Nanobody against a tryptophan-rich helix and loop: design steps

The site on this target poses a mixed chemical problem. Its centre is greasy and aromatic, with tryptophan, phenylalanine and proline side by side, so a binder has to bury nonpolar surface there. Around that centre lie asparagine, histidine, acidic residues and exposed backbone, which call for hydrogen bonds and well-placed charge. A good binder must serve both regions at once.

The target is a DUF6922 domain-containing protein from Capnocytophaga canis, and the binder is a nanobody. Nothing here was measured in a laboratory: the structures are computed, and each effect is called from how favorably a structure prediction model rates the interface.

Target sequence: MNKDYQIVDFFPNWMFWEYDVSKLSFKEDKKLIIERVLNHSTLENLPQNIAILERLYNKKYITKVAVNSKSIYGNENIEFIALRYNVSPKKFYRYINQFYE

Starting nanobody: QVQLVESGGGSVQAGGSLRLSCVASGDTSNIVLWGWFRQAPGKEREGVAALNVKSFRTYYADSVKGRFTVSLDNAKNTVYLQMNSLKPEDTALYYCAAYLESSGSATRYSDTIYWGQGTQVTVSA

Predicted complex (target, then binder):
Amino acid sequence: MNKDYQIVDFFPNWMFWEYDVSKLSFKEDKKLIIERVLNHSTLENLPQNIAILERLYNKKYITKVAVNSKSIYGNENIEFIALRYNVSPKKFYRYINQFYE
Amino acid sequence: QVQLVESGGGSVQAGGSLRLSCVASGDTSNIVLWGWFRQAPGKEREGVAALNVKSFRTYYADSVKGRFTVSLDNAKNTVYLQMNSLKPEDTALYYCAAYLESSGSATRYSDTIYWGQGTQVTVSA
Repeated sequence: MNKDYQIVDFFPNWMFWEYDVSKLSFKEDKKLIIERVLNHSTLENLPQNIAILERLYNKKYITKVAVNSKSIYGNENIEFIALRYNVSPKKFYRYINQFYE
Repeated sequence: QVQLVESGGGSVQAGGSLRLSCVASGDTSNIVLWGWFRQAPGKEREGVAALNVKSFRTYYADSVKGRFTVSLDNAKNTVYLQMNSLKPEDTALYYCAAYLESSGSATRYSDTIYWGQGTQVTVSA
């Protein structure tokens, strides 16, 4: 069965800078983990990090967290996430509409 | 190895302002996140503000949003904390912290965190 995995087995601790990452639980803190990885990833690392999240969590749950979060910033990240999960970028709280016509 | 030295602490009355500085020396090229924590007597240390040195995105504790600003001067290898509208509850020892990027392990991140010695901020009513 699953070993005692820690955040640092998958993600850098600076994404969770204000927490003691050894005390975070993949089960109990899954909303936080998804939000931080989606928000703090560079666009270059985001596909790899999303692939890791999808091995940890259900795709529908990741989508639900993403569109309901007020903590995911950056149009480039948001556009990638939206495309990946087939939702409109406009459903994201922090999306800045760049097209007026 | 990275060494961090804070300065700029002091005593001010409520409503006042202070600017903290943190100068980094040593092998600083791998710093990825750089910021500030604080600890009041009898309380746990808490995160205050941080800056990603590559993206320049900033992050703040809810208690300081709108009042504190973290910024970076790459030429001086210095991170700042501008503290405005200070309150007595901001009284604490303020620490600079730097998170270094892991060097390429495929199986586990081994992030390193360096801490400064702290600089005291005291806000009187």

Binder residues are counted straight along the chain, not by an antibody numbering scheme. Each step changes the parent, meaning the best design so far.

1. Tyr99Glu + Arg108Tyr + Tyr109Trp, all in CDR3, is expected to reduce affinity sharply, so the starting design remains the parent. There, Tyr99 lies against the target's Asn13, Trp14 and Trp17, and its side chain hydrogen-bonds to the backbone of Trp17. Arg108 forms a salt bridge with Asp9, and Tyr109 covers Val8, Phe10, Phe11 and Pro12. The model finds no reliable placement for the variant. Losing the Arg108 charge opposite Asp9 and putting a negative charge beside the tryptophans probably both hurt, but the three changes cannot be separated.

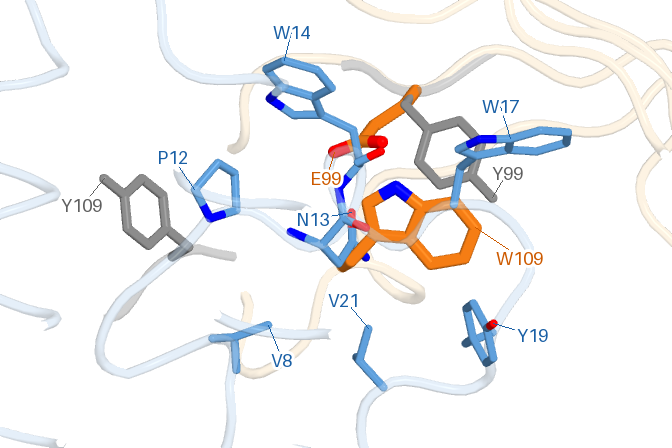
Tyr99Glu and Tyr109Trp, laid onto the earlier design's pose, near target residues Val8, Pro12, Asn13, Trp14 and Trp17; the old side chains are gray, the new ones orange and the target's residues blue. In every panel, a dashed line is a polar contact in that particular model; the text counts only contacts that most of the models share.

2. Tyr59Trp + Tyr99Ile + Asp111Tyr, one change in CDR2 and two in CDR3, leaves predicted binding greatly reduced, and the parent stays as it was. In the parent, Tyr59 touches the target's Trp17 and His40 and hydrogen-bonds to His40, while the side chain of Asp111 hydrogen-bonds to the backbone of Asn13. Tyr99 makes the contacts described in step 1. The variant's position on the target is uncertain, so its own contacts cannot be read. Isoleucine lacks the aromatic ring of Tyr99, a plausible part of the loss, though no single change can be blamed.

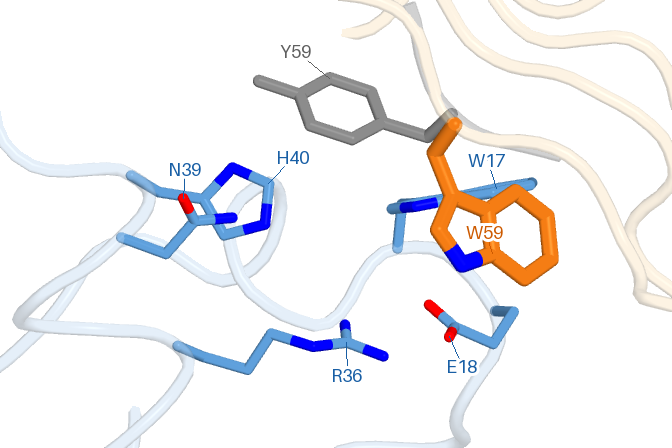
Tyr59Trp, laid onto the earlier design's pose, with target residues Trp17, Glu18, Arg36, Asn39 and His40.

3. Leu33Asp, in CDR1, is expected to reduce affinity by a wide margin; the parent is retained. Leu33 rests on the target's Trp14 and Trp17, a purely nonpolar contact. With aspartate there, the model no longer commits to a binding pose. The likely reason is that a negative charge is a poor partner for two large aromatic side chains.

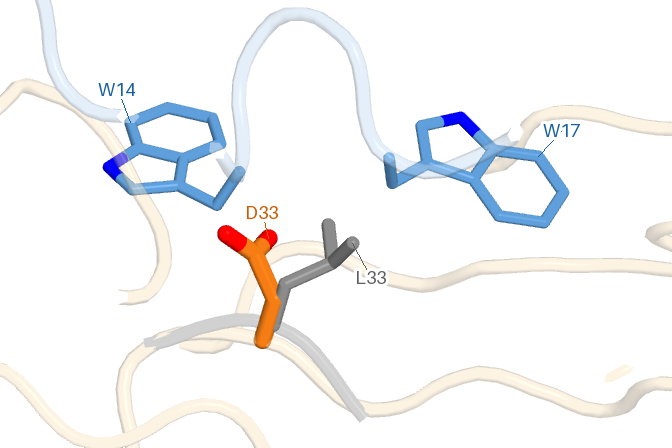
Leu33Asp, laid onto the earlier design's pose, beside target residues Trp14 and Trp17.

4. Tyr109Leu, in CDR3, leaves predicted binding essentially unchanged, and the parent is not replaced. Leucine still covers the target's Phe10, Phe11 and Pro12 but gives up the packing on Val8. The backbone hydrogen bond to Val8 survives, and a second one forms with the backbone of Asn13. In exchange, Asp111 loses its contact with Pro12 and its hydrogen bond to Asn13. Leucine is still nonpolar, which may be why gains and losses roughly cancel.

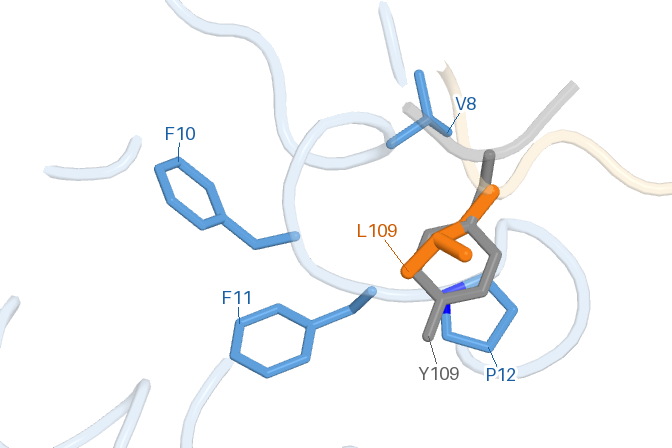
Tyr109Leu with target residues Val8, Phe10, Phe11 and Pro12.

5. Leu33Glu, again in CDR1, is predicted to weaken binding severely, so the parent carries on. The residue being replaced is the leucine that sits on the target's Trp14 and Trp17. Glutamate is longer than the aspartate of step 3 but carries the same charge, and again no dependable pose emerges. Charge against the tryptophans remains the simplest explanation.

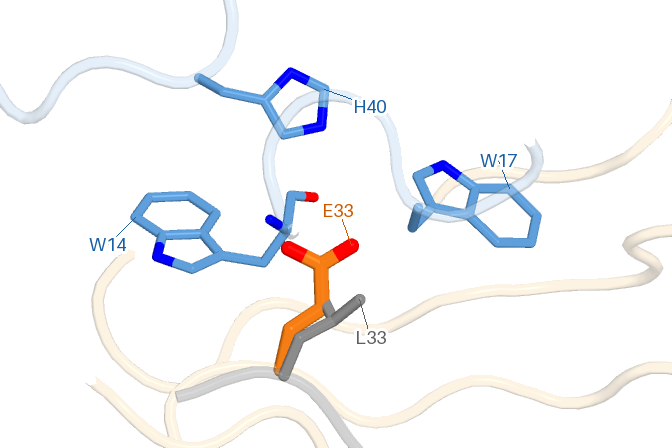
Leu33Glu with target residues Trp14, Trp17 and His40.

6. Val32Tyr, in CDR1, is expected to cost a great deal of affinity; the parent is kept. Val32 is a small nonpolar residue resting on the target's Trp14. Tyrosine is aromatic, which might seem to suit a tryptophan, yet the model cannot place the variant with confidence. The extra bulk may not fit, although the contacts do not show this directly.

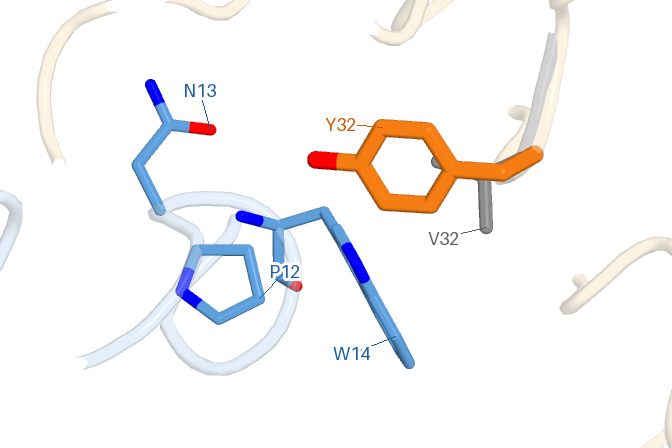
Val32Tyr, laid onto the earlier design's pose, near target residues Pro12, Asn13 and Trp14.

7. Arg57Lys + Tyr109Asn + Asp111Tyr, one change in CDR2 and two in CDR3, is expected to enhance affinity, and this triple variant becomes the parent. Arg57 had bonded to the target's Asn39, through both its side chain and its backbone. Lys57 keeps those bonds, adds one to the backbone of Tyr73 and packs on that residue, while the neighboring Thr58 gains a backbone hydrogen bond to Tyr73. Asn109 leaves Phe10, but its side chain bonds to the backbone of Val8 and its own backbone pairs with that of Asn13. Tyr111 reaches Pro12 and Trp14 and bonds to Asn13 through its backbone. Arg108 loses its packing on Val8. The wider hydrogen bonding may explain the gain, which belongs to the three changes together.

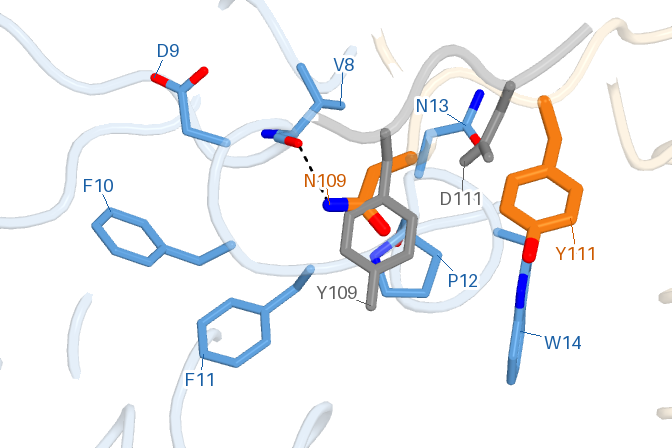
Tyr109Asn and Asp111Tyr with target residues Val8, Phe10, Phe11, Pro12, Asn13 and Trp14.

8. Tyr99Leu, in CDR3, leaves predicted binding drastically reduced; the step 7 design stays the parent. Tyr99 still touches the target's Asn13, Trp14 and Trp17 and bonds to the backbone of Trp17. Leucine is nonpolar but has neither the ring nor the hydroxyl group, and the model loses its confident pose. Greasiness alone is apparently not enough here.

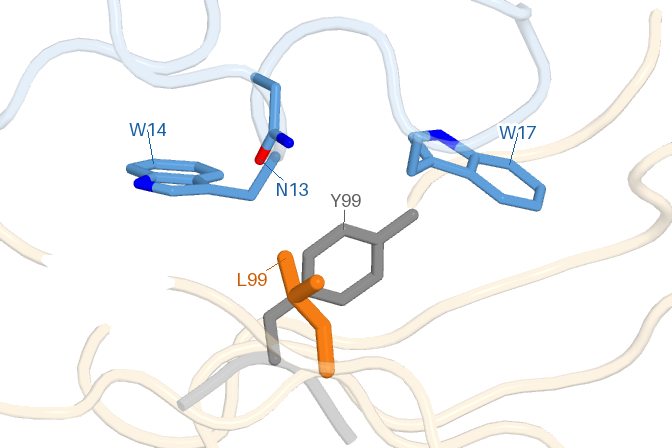
Tyr99Leu with target residues Asn13, Trp14 and Trp17.

9. Tyr99Arg, at the same CDR3 position, is expected to reduce affinity heavily, and the parent does not change. Arginine is long and positively charged, and it replaces a ring that lay against two of the target's tryptophans. No trustworthy arrangement results. Losing the aromatic surface is the likeliest cause, consistent with the leucine result.

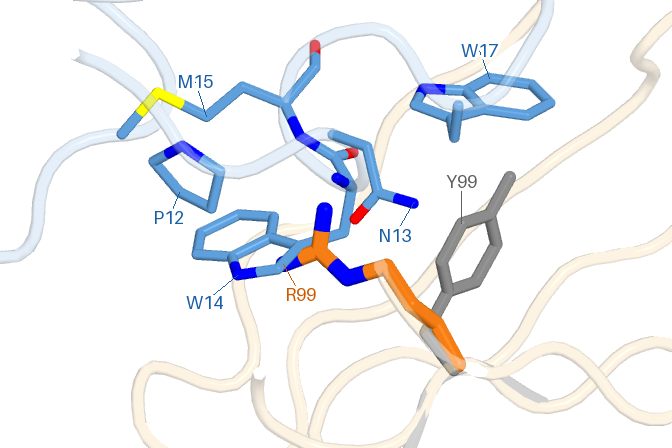
Tyr99Arg, laid onto the earlier design's pose, among target residues Pro12, Asn13, Trp14, Met15 and Trp17.

10. Asn52Gln, in CDR2, improves predicted binding and is carried forward into the parent. Asn52 only grazes the target's Trp14. Gln52 lies fully against that tryptophan, and its side chain also hydrogen-bonds to the backbone of His40. The two residues share the same amide group, so the extra length of glutamine probably makes the difference.

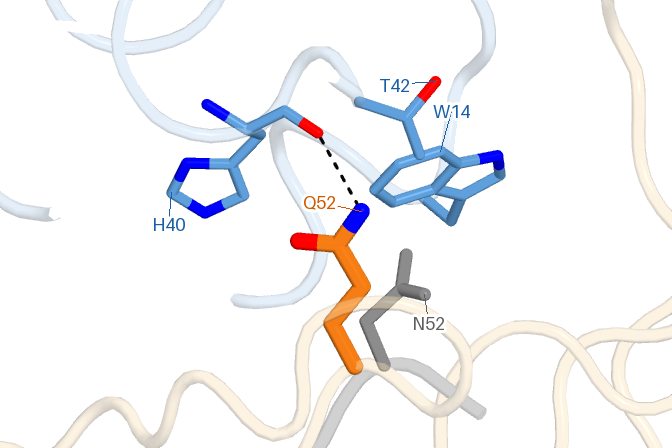
Asn52Gln with target residues Trp14, His40 and Thr42.

11. Leu33Glu, now tried in the improved parent, is again expected to reduce affinity greatly, and the parent stands. The surrounding changes at positions 52, 57, 109 and 111 do not rescue it. Leu33 still covers the target's Trp14 and Trp17, and a charged replacement still leaves the model without a clear pose. The repeat supports the view that this spot disfavors negative charge.

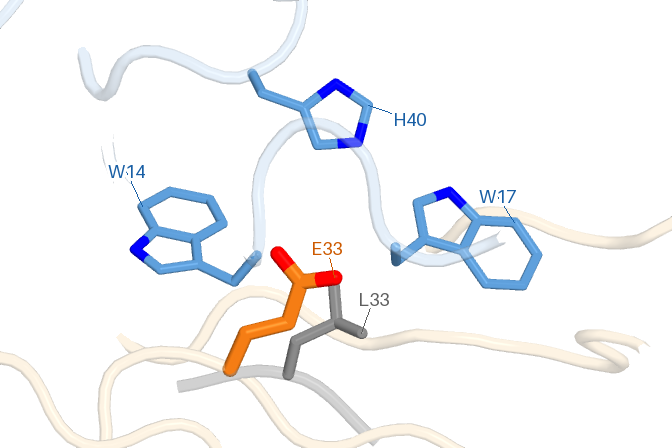
Leu33Glu in the newer parent, with target residues Trp14, Trp17 and His40.

12. Lys57Tyr, in CDR2, is predicted to lower affinity severely, so lysine stays in the parent. Lys57 bonds to the target's Asn39 and to the backbone of Tyr73, and also packs on Tyr73. The tyrosine variant has no confident placement. A rigid ring is probably a poor stand-in for a long, flexible, positively charged chain among these polar partners.

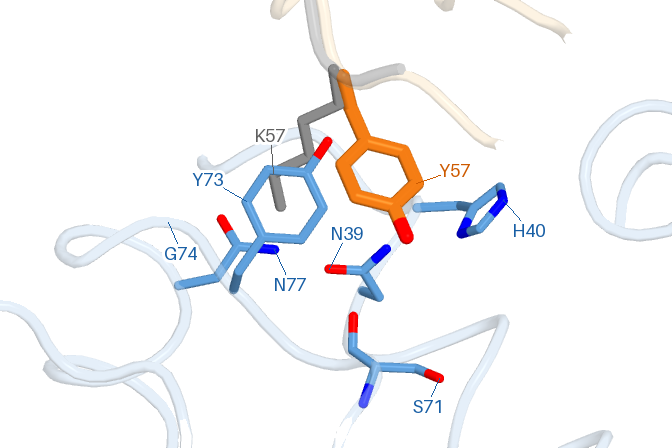
Lys57Tyr, laid onto the earlier design's pose, near target residues Asn39, His40, Tyr73, Gly74 and Asn77.

13. Ala50Glu, in CDR2, leaves predicted binding much reduced, and the parent is unchanged. Ala50 is a tiny nonpolar residue touching the target's Trp17. Glutamate is both larger and negatively charged, and the model cannot settle on a pose. Either property could be at fault; this single change does not tell them apart.

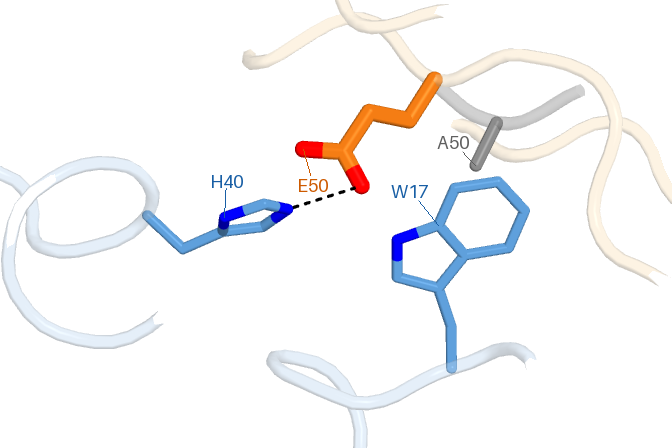
Ala50Glu with target residues Trp17 and His40.

14. Tyr99Trp, in CDR3, is expected to enhance affinity, and tryptophan enters the parent. The change gives up the contact with the target's Asn13 and the hydrogen bond to the backbone of Trp17, but keeps the packing on Trp14 and Trp17. Elsewhere, Phe37 gains contact with Glu18, while Lys65 comes close to Arg94, a like-charge pairing that should not help. The larger aromatic surface of tryptophan plausibly outweighs the losses.

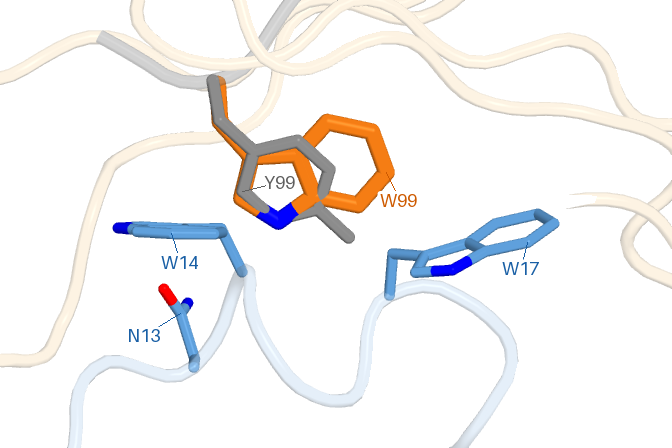
Tyr99Trp with target residues Asn13, Trp14 and Trp17.

15. Gln52Asn, which reverses step 10 in the newer parent, reduces predicted binding, so glutamine is kept. Asn52 makes only marginal contact with the target's Trp14 and His40, and the hydrogen bond to the backbone of His40 disappears. The salt bridge from Lys54 to Glu44 is also lost. Tyr59 gains a hydrogen bond to His40, and Lys65 moves away from Arg94, but these do not make up the difference. The shorter side chain is again the likely cause.

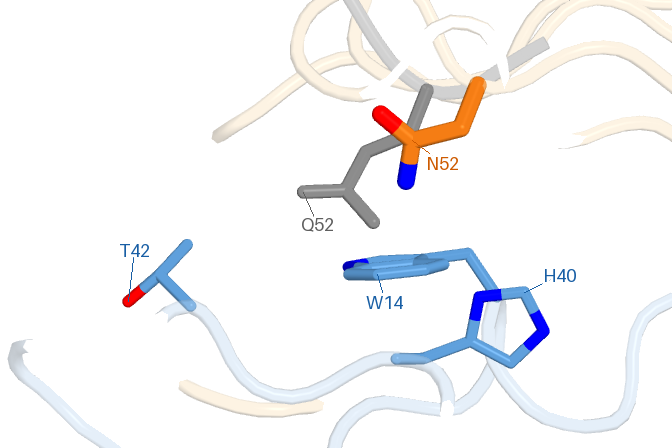
Gln52Asn with target residues Trp14, His40 and Thr42.

16. Leu33Gly + Tyr59Trp + Tyr111Ile, spread over all three CDRs, is expected to reduce affinity very substantially; the parent is retained. In it, Leu33 covers the target's Trp14 and Trp17, Tyr59 touches Trp17 and His40, and Tyr111 packs on Pro12 and Trp14. The variant yields no reliable pose. Glycine removes the nonpolar side chain at position 33, a likely contributor, but the separate effects remain unknown.

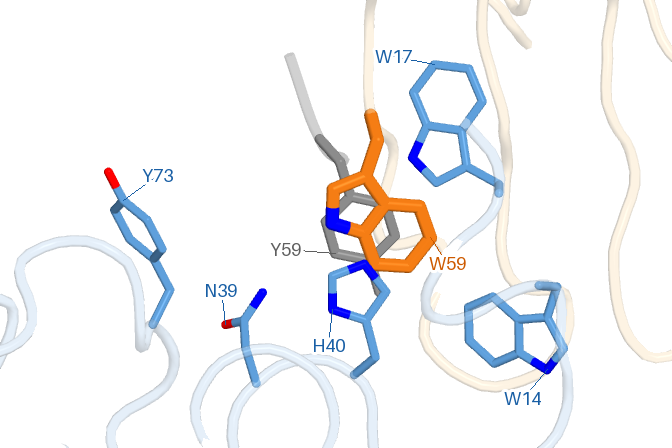
Tyr59Trp with target residues Trp14, Trp17, Asn39, His40 and Tyr73.

17. Tyr59Leu, in CDR2, leaves predicted binding about the same, and tyrosine remains in the parent. Leucine keeps the contacts with the target's Trp17 and His40 and adds Arg36. Gln52 gains packing and a hydrogen bond at His40, whereas Lys57 loses a hydrogen bond to Asn39 and Lys54 loses its salt bridge with Glu44. Preserved nonpolar contact probably helps these shifts balance out.

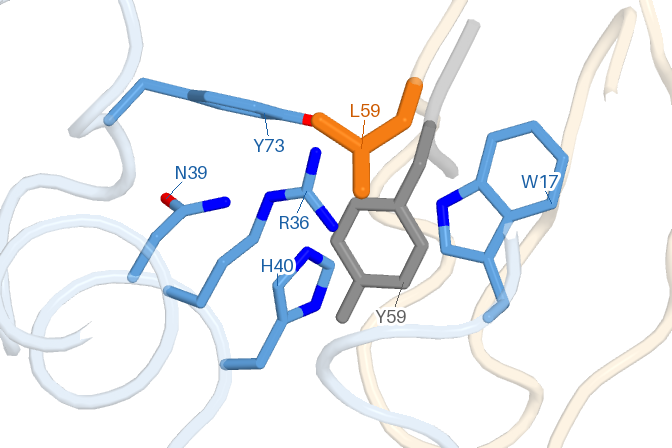
Tyr59Leu with target residues Trp17, Arg36, Asn39, His40 and Tyr73.

The overall best is therefore the design from step 14. It combines Asn52Gln, Arg57Lys, Tyr99Trp, Tyr109Asn and Asp111Tyr, and its predicted binding is far better than that of the starting nanobody.

Final nanobody: QVQLVESGGGSVQAGGSLRLSCVASGDTSNIVLWGWFRQAPGKEREGVAALQVKSFKTYYADSVKGRFTVSLDNAKNTVYLQMNSLKPEDTALYYCAAWLESSGSATRNSYTIYWGQGTQVTVSA

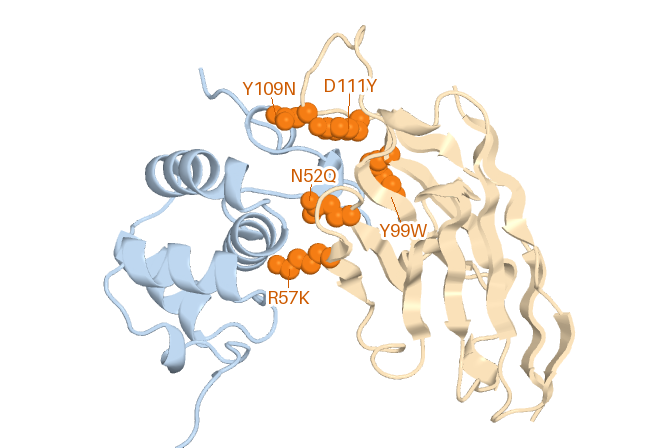
The whole final complex, with the target in pale blue, the binder in pale orange and the side chains that differ from the start as orange spheres.

What this target wants from a binder

The predictions favor a nonpolar and aromatic core over the target's Trp14 and Trp17. Binder position 99 is central: tryptophan is preferred to tyrosine, while leucine and arginine each fare badly alone. Position 33 should stay leucine among the residues tried, since both acidic replacements are strongly disfavored. Valine at 32 and alanine at 50 also look best left alone; tyrosine and glutamate, respectively, are poor substitutes.

Around that core, reach and hydrogen bonding matter. Position 52 favors glutamine over asparagine in both directions of the exchange, consistent with its contacts to Trp14 and the backbone of His40. At position 57, lysine suits the polar surroundings of Asn39 and Tyr73 far better than tyrosine, but its advantage over arginine was never isolated.

Some positions are more forgiving or less certain. Leucine can replace tyrosine at 59 with little predicted effect, and it could do so at 109 in the starting design. Asparagine at 109 and tyrosine at 111 belong to a favorable combination, so their individual value is unknown. Tryptophan at 59 appeared only in unfavorable combinations, which is grounds for caution rather than a verdict.

The main thing to avoid is acidic charge facing the two tryptophans. Added bulk at the small positions 32 and 50 is also a risk, and an aromatic residue is not automatically welcome just because the target is aromatic.